# Design review: a nanobody against an Actinomycetota DNA-binding protein

The target was a DNA-binding protein from Actinomycetota, and the sequence used may represent only one domain of it.

Target sequence: MQTEIVRSWLTYKEAEQLVGLSRTTLWKLIGSGELEHRRVGRAVRINRESLEAYMRGEPAGSGGNSNDIEG

The site considered here took in a helical stretch of the target (R23, T24, W27, K28, G31 and S32), the strand residues R39, A43, V44 and R45 with the loop residue R42, and a patch formed by T11, Y12 and K13.

Starting nanobody: QVQLQESGGGLVQPGGSLRLSCSASGSTSSIFPMGWYRQALGKQRELVANIADGGTTIYIDSVKGRFTISRDNAKNMVYLQMNSLKPEDTAVYFCNALVDSDDEDVDMEDYWGQGTQVTVSS

The predicted pose of the binder on its target:
């Protein structure tokens, strides 16, 4: 349960900087349904948790999948 | 600022073909990603196909092998060749593009055409 934490919703710019994918790649992933997103007016916001799960090779079978604590 | 205009929609029989075209005007010298979405009556708009500025294509499963997206970068055109059409392909097809915005709150902006109706009737 998240008591005081709100889920992160990223601009394309923020998502690029977070994971190193290009805006074009992020756009395709949104369009194909592989990333959770929402639209706020003309702007798109990308769900950070969804993006990070994608980078881990969801389902999380990669060797880097551990608890969300440090490290 | 970018304006997108689709053409080529219409009524066809199952098994028929249509070729959709989308022209981008008001564009810069930049090449940007373009694609096609469709929206059937009562449904959410869904991706059909994208083509990246570098030419990489993606299709949804239901159209693979039947639809081909292509682009002419010199003319800022994107095309969708639709073969072996089925009644389930009936929808309004929208061209779209992803372009940098001057508005910091927007960041990147989707541009959309007005849509062209494709009807596949049995």
């Amino acid at each position: 349960m998240q008591t005081e934490i709100v889920r992160s919703w990223l601009t394309y710019k923020e998502a690029e900087q977070l994971v190193g994918l290009s805006r074009t790649t992020l756009w395709k992933l949104i369009g194909s349904g592989e990333l959770e997103h929402r639209r706020v007016g003309r702007a798109v916001r990308i769900n950070r948790e969804s993006l990070e799960a994608y980078m881990r090779g969801e389902p999380a079978g990669s060797g880097g999948n551990s608890n969300d604590i440090e490290g | 600022q970018v304006q997108l205009q689709e053409s080529g929609g219409g009524l066809v029989q199952p098994g028929g073909s249509l070729r959709l075209s989308c022209s981008a005007s008001g564009s810069t010298s930049s090449i940007f990603p373009m694609g096609w979405y469709r929206q059937a009556l009562g449904k959410q708009r869904e991706l059909v196909a994208n083509i990246a500025d570098g030419g990489t294509t993606i299709y949804i499963d239901s159209v693979k092998g039947r639809f081909t997206i292509s682009r002419d970068n010199a003319k800022n055109m994107v095309y969708l060749q639709m073969n072996s059409l089925k009644p389930e392909d009936t929808a309004v097809y929208f061209c779209n593009a992803l372009v940098d915005s001057d508005d910091e709150d927007v960041d990147m902006e989707d541009y959309w055409g007005q849509g062209t109706q494709v009807t596949v009737s049995s």

Numbering runs sequentially along each chain and follows no antibody scheme. All structures and binding outcomes here were computed, and none was measured. Each variant was made from the best design so far, called the incumbent, and compared with it. Mutations always refer to the binder.

## The CDR2 and CDR3 loops

The first variant combined L98V and V106W in CDR3 and was a poorer predicted binder than the starting design. It shortened one aliphatic side chain and replaced another with a bulky indole. Neither design could be placed reliably on the target, so no contact could account for the difference.

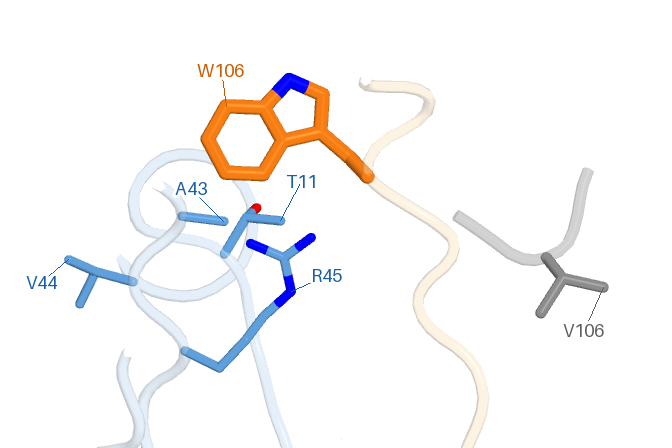
V106W near target T11, A43, V44 and R45, with the old binder laid onto the new pose; close-ups show old side chains in gray, new ones in orange and target residues in blue. Dashes in these pictures mark polar contacts in a single prediction; the discussion ignores those that don't recur across predictions.

D53G, in CDR2, had a negative predicted effect. Glycine removed a carboxylate and allowed the backbone more freedom. Losing an acid may have been unhelpful against such a basic site, but without a dependable pose this remained conjecture.

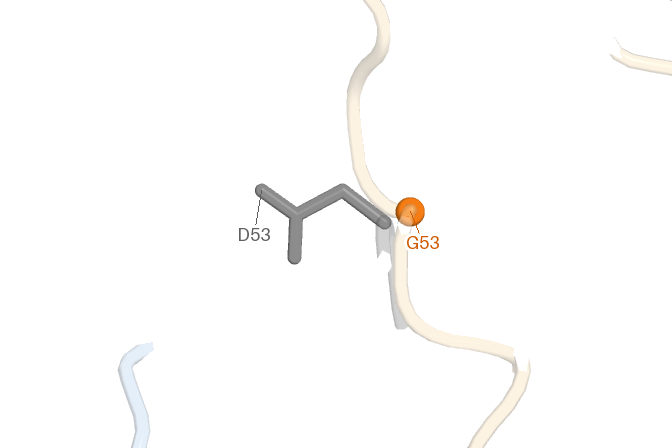
D53G, with the old binder laid onto the new pose and no target residue near enough to draw.

L98R also gave a poorer predicted binder. It exchanged a hydrophobic CDR3 side chain for a long, positively charged one. The binding mode stayed unresolved, leaving it unclear whether the charge or the shape was responsible.

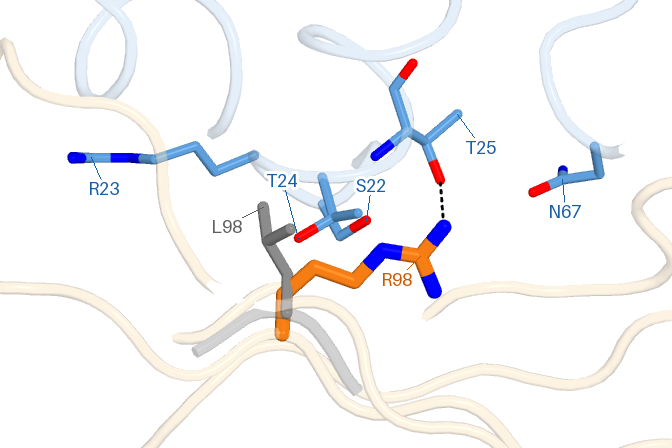
L98R with target S22, R23, T24, T25 and N67, the old binder overlaid on the new pose.

For N50D in CDR2 together with M108F in CDR3, the predicted effect was negative. An amide became an acid of similar size, and a flexible thioether became a rigid ring. The model again settled on no clear arrangement, and the two contributions could not be separated.

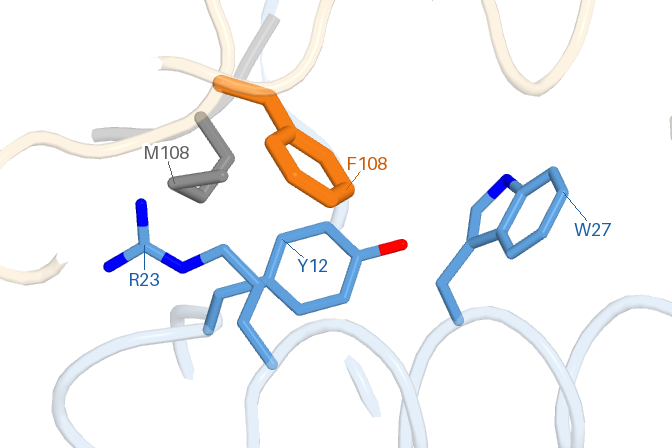
M108F with target Y12, R23 and W27.

M108W and D110W made a poorer predicted binder. The pair put two large indoles close together in CDR3 and took away a negative charge. The extra aromatic surface did not bring a well-defined interface.

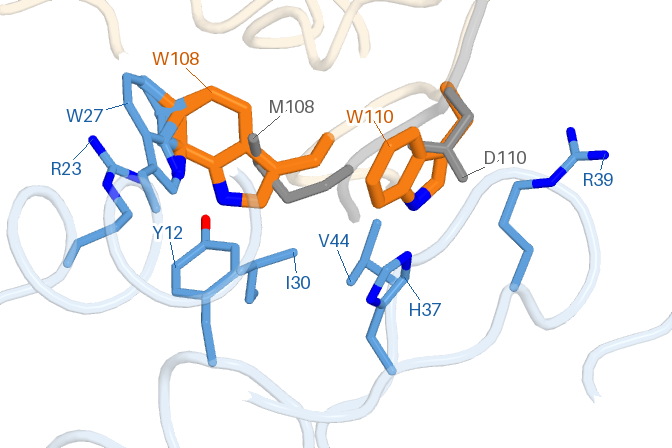
M108W and D110W amid target Y12, R23, W27, R39 and V44, the old binder overlaid on the new pose.

Pairing L98I with D105Y had a negative predicted effect, so the starting design remained the incumbent. In CDR3, one side chain now branched closer to the backbone and an acid had become aromatic. Placement was too uncertain to support a structural explanation.

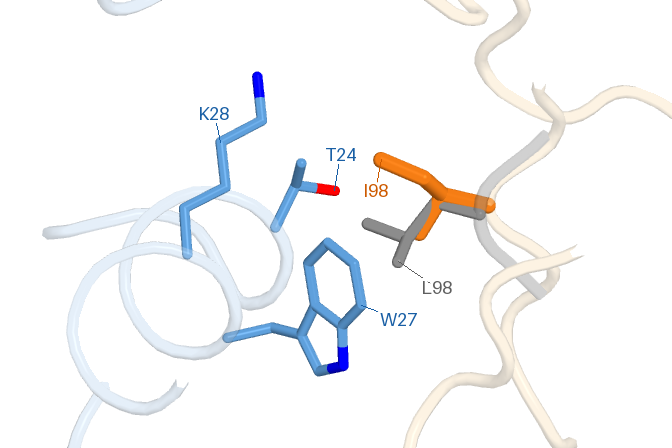
L98I with target T24, W27 and K28, the old binder overlaid on the new pose.

## CDR1, CDR2 and the target's helical face

The variant carrying T28I in CDR1 with N50S and T56D in CDR2 was a better predicted binder and became the incumbent. Unlike its parent, it adopted a well-defined pose. Binder S50 lay against target W27, while binder D56 touched target T24 and K28 and formed a salt bridge with the lysine. Binder I28 made no consistent contact.

A smaller residue at position 50 plausibly left room for the target's indole, and the acid at 56 complemented a nearby positive charge. Because the three mutations arrived together, none could be given the credit alone.

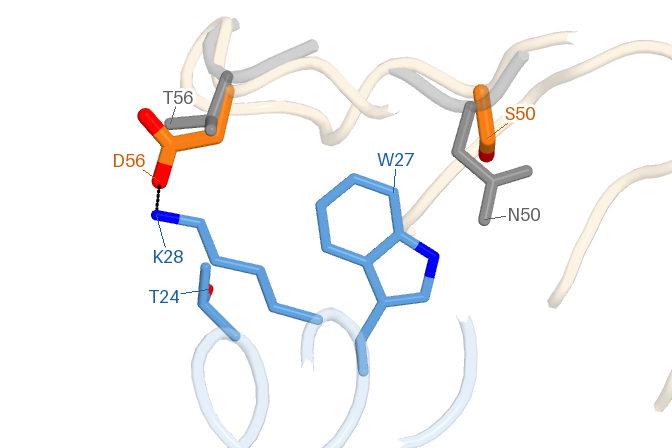
N50S and T56D with target T24, W27 and K28, the old binder overlaid on the new pose.

F32L, D56E and Y111F together produced a poorer predicted binder. In the incumbent, F32 of CDR1 had rested on target R23, T24 and W27, D56 had paired with target K28, and Y111 of CDR3 had leaned on target R42. The variant had no reliable pose. Each change looked conservative, but losing a ring, lengthening the acid or removing a hydroxyl could have disturbed the fit.

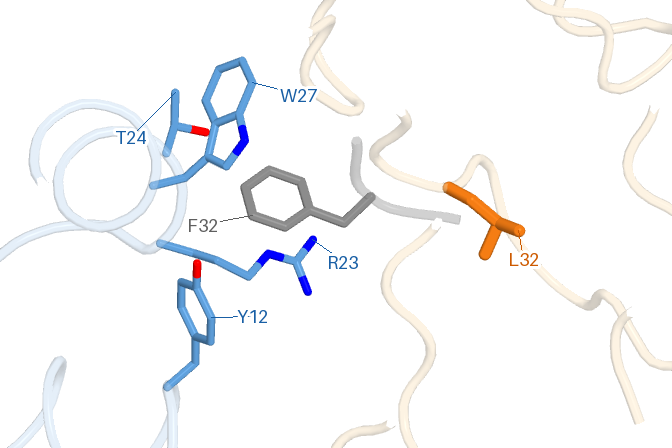
F32L with target Y12, R23, T24 and W27, the variant laid onto the earlier design's pose.

The predicted effect of P33L in CDR1 with N96L in CDR3 was negative. Binder P33 had sat against target W27, and binder N96 had only grazed target R39. With leucine at both positions, the complex was no longer well defined. Crowding beside the tryptophan was one possible cause.

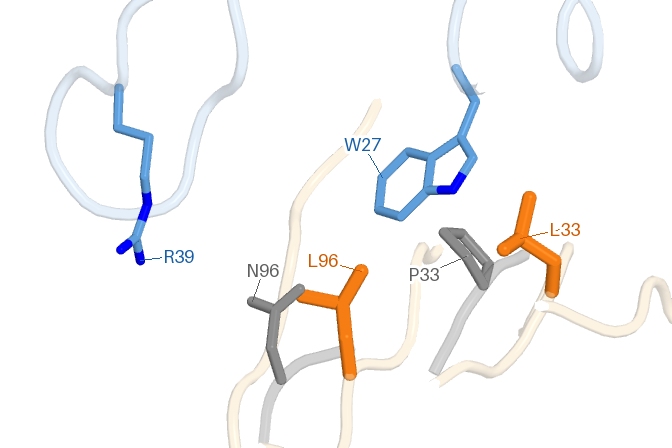
P33L and N96L with target W27 and R39.

P33M, S50V and D107W yielded a far poorer predicted binder. Binder P33 and S50 had both contacted target W27, and both were enlarged. In CDR3, D107 had touched target T11 and hydrogen-bonded to the backbone of target Y12, a role that a bulky indole would be unlikely to fill. No convincing pose survived, and the trouble could have arisen at either patch.

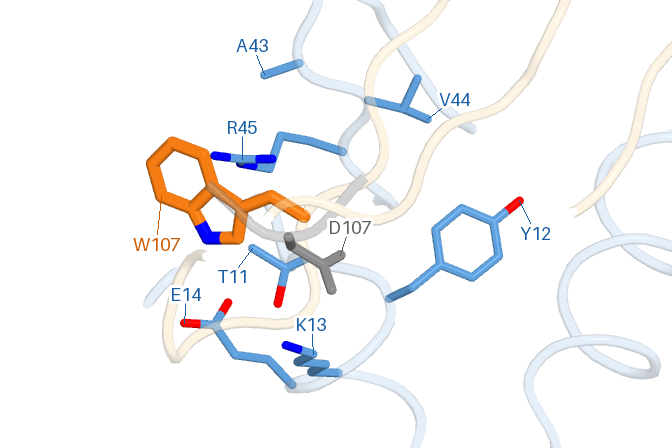
D107W near target T11, Y12, K13 and R45, the variant laid onto the earlier design's pose.

## CDR3 and the target's strands

D110Y with Y111R had a strongly negative predicted effect. Binder D110 had contacted target R39, R42 and V44, forming a salt bridge with R39 and a backbone-to-backbone hydrogen bond with R42. Binder Y111 had also met target R42. The variant could not be placed with confidence. Removing an acid and adding a cation beside these arginines probably worked against their charge.

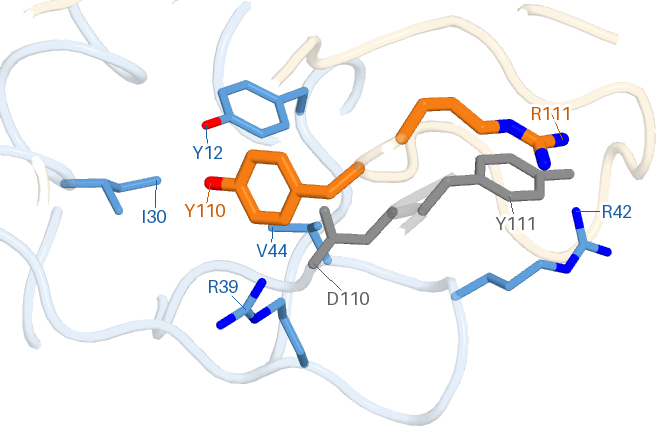
D110Y and Y111R with target Y12, I30, R39, R42 and V44.

Combining I58T with D110N gave a poorer predicted binder. I58, in CDR2, had provided a hydrophobic surface for target W27 and K28, and threonine was smaller and more polar. Asparagine kept roughly the shape of binder D110 but lacked the charge for its salt bridge to target R39. The pose became uncertain, and either loss might have been responsible.

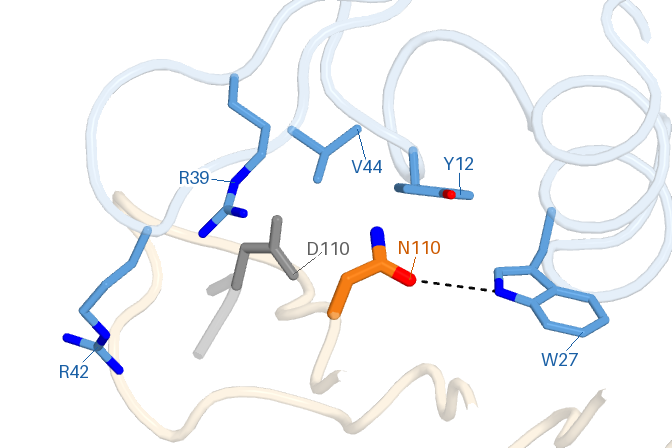
D110N with target Y12, W27, R39, R42 and V44.

F32L, I58V and L98Y resulted in a much poorer predicted binder. The first two trimmed side chains that had flanked target W27. The third put a large phenol where binder L98 had touched target Y12 and V44. No dependable pose remained. Both variants containing F32L had now lost ground, although neither tested it alone.

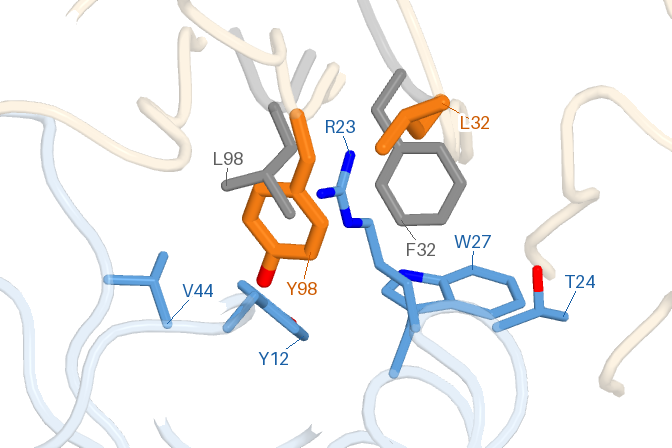
L98Y and F32L with target Y12, R23, T24, W27 and V44.

For D102E and E104P, both in CDR3, the predicted effect was positive, and this variant became the incumbent. Position 102 had no persistent target contact before or after. Binder E104 had brushed target K13, whereas P104 brushed target T11. Elsewhere, binder D107 gained contact with target Y12, and binder D110 lost contact with target V44.

These small changes did not clearly explain the gain. Proline restricts the backbone and may have favored a useful loop shape, but its effect was not separated from that of D102E.

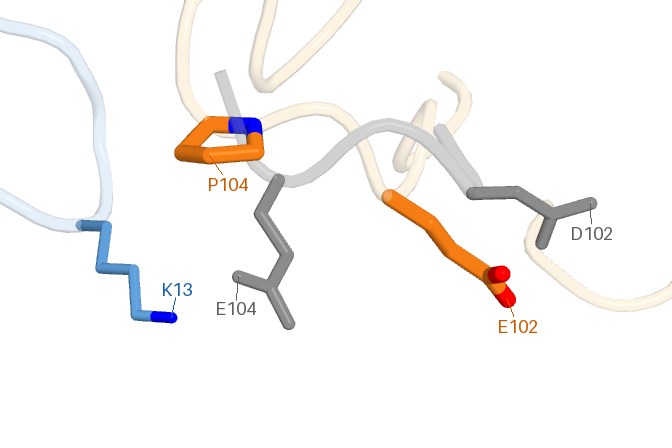
E104P and D102E with target K13.

## Around target W27 and the adjoining patches

F32M with Y111R was a far poorer predicted binder. Methionine replaced the ring that had covered target R23, T24 and W27, and arginine replaced the ring beside target R42. The variant lacked a trustworthy pose. Both variants containing Y111R fared very badly, which was consistent with charge repulsion, though each carried another mutation.

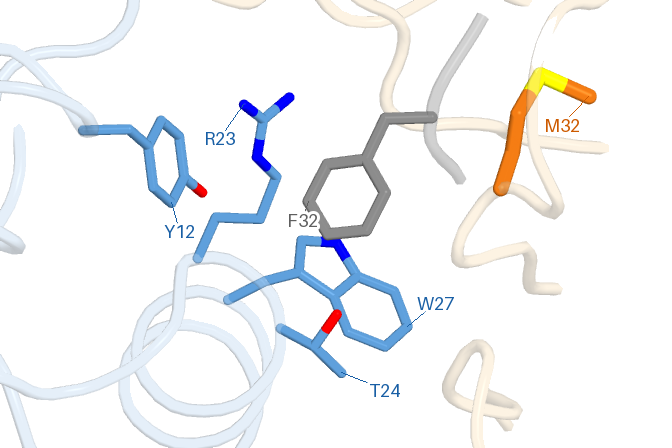
F32M with target Y12, R23, T24 and W27.

On its own, I58Y had a large negative predicted effect. In this incumbent, I58 had fitted against target W27, K28 and G31, whereas the tyrosine reached only K28 and the pose shifted. Binder F32 lost target R23 and W27, and binder A52 also lost W27.

New contacts formed between binder Y37 and target G31 and between binder L98 and target W27, along with a salt bridge from binder E109 to target R42, but they did not compensate. The ring appeared too large for the space that isoleucine had occupied.

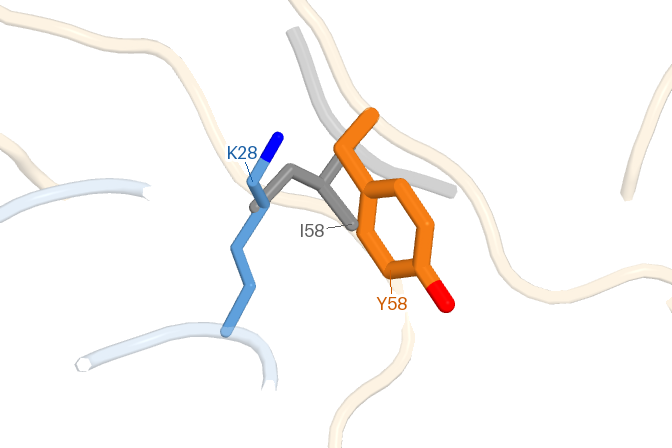
I58Y with target K28, the old binder overlaid on the new pose.

When I58Y came with N96T and D107S, the result was again a much poorer predicted binder. Binder Y58 kept only target K28, and T96 met target W27 where N96 had made no steady contact. Binder S107 still touched target T11, but it lost Y12 and hydrogen-bonded to the backbone of target K13 instead.

In the shifted pose, binder L98 reached target R23 and W27, and binder E109 paired with target R42. However, binder F32 and A52 left target W27, and binder D56 left target T24. As with I58Y alone, new contacts to the tryptophan seemed no substitute for the original arrangement.

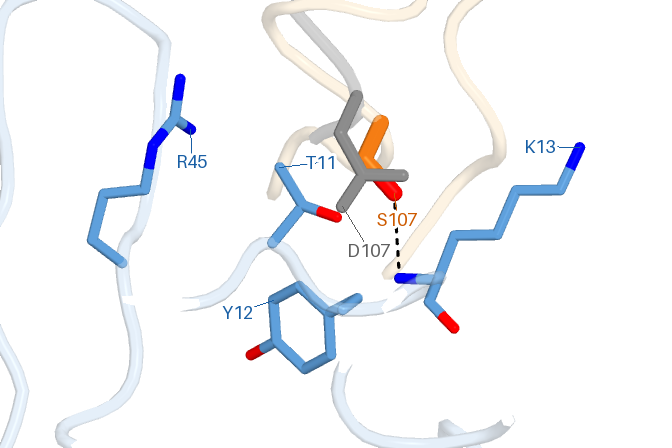
D107S with target T11, Y12, K13 and R45.

The CDR3 mutations L98I, D107Y and E109Q had a strongly negative predicted effect. Position 98 gave up target Y12 and V44 for a glancing contact with W27. Binder Y107 lay against target K13 and E16 and hydrogen-bonded to E16, replacing the aspartate's hold on target T11 and Y12. Binder Q109 stayed against target R42.

The pose moved, breaking the salt bridge from binder D53 to target R23, the contact of binder D56 with target T24 and the backbone hydrogen bond from binder D105 to target R45. Bulk at position 107 may have displaced the loop, but that mutation was not isolated.

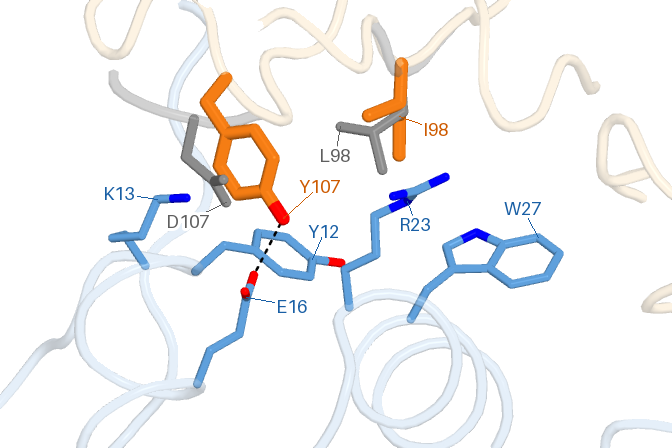
D107Y and L98I with target Y12, K13, E16, R23 and W27, the old binder overlaid on the new pose.

P33A, alone in CDR1, made a far better predicted binder and became the incumbent. Alanine sat against target W27, as proline had. Binder D53 lost its salt bridge to target R23, and binder L98 lost contact with target Y12 and V44, so the contacts did not explain the improvement.

A smaller side chain, or release from proline's backbone constraint, may have let CDR1 settle more comfortably against the indole. That reading agreed with the poorer predictions for leucine and methionine here, although both had come with other mutations.

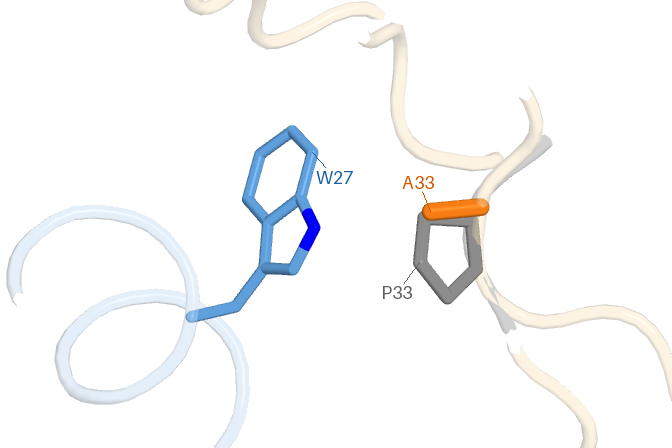
P33A with target W27.

## The assembled interface

The best design overall carried T28I, P33A, N50S, T56D, D102E and E104P. It was a far better predicted binder than the starting nanobody, and its interface was modelled with confidence.

Final sequence: QVQLQESGGGLVQPGGSLRLSCSASGSISSIFAMGWYRQALGKQRELVASIADGGDTIYIDSVKGRFTISRDNAKNMVYLQMNSLKPEDTAVYFCNALVDSEDPDVDMEDYWGQGTQVTVSS

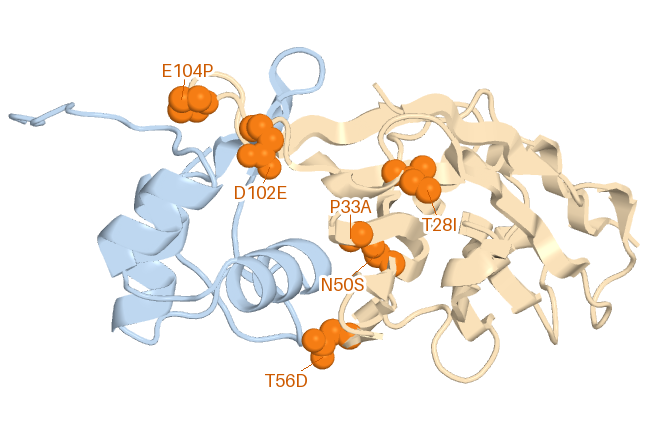
The whole final complex, with the target in pale blue, the binder in pale orange and side chains that differ from the start as orange spheres.

On the helical face, the predictions favored a close fit around target W27, with small binder residues at A33, S50 and A52, an aromatic ring at F32 and a branched aliphatic side chain at I58. Binder I58 and framework L47 also covered target G31. The clearest evidence came from single mutations, which favored alanine over proline at 33 and isoleucine over tyrosine at 58.

Around that core, the favored design met the target's positive charges with acids. Binder D56 paired with target K28, binder D100 with target R23, and binder D110 with target R39, which framework Y37 and W112 also contacted. Binder E109 and Y111 lay against target R42.

CDR3 also contributed through its main chain, with hydrogen bonds from binder D105 and V106 to target R45, from binder M108 to target V44 and from binder D110 to target R42. The flexible side chain of binder M108 rested on target Y12 and R23, and the compact D107 bonded to the backbone of target Y12. Binder I28, E102 and P104 came in with improved variants but had no demonstrated individual role.

The predictions therefore favored keeping these acids and the compact fit around the tryptophan. They argued against tyrosine at binder position 58 and, less certainly because the mutations came in groups, against bulk at 33 or 107, loss of the ring at 32, loss of the charge at 110 and arginine at 111.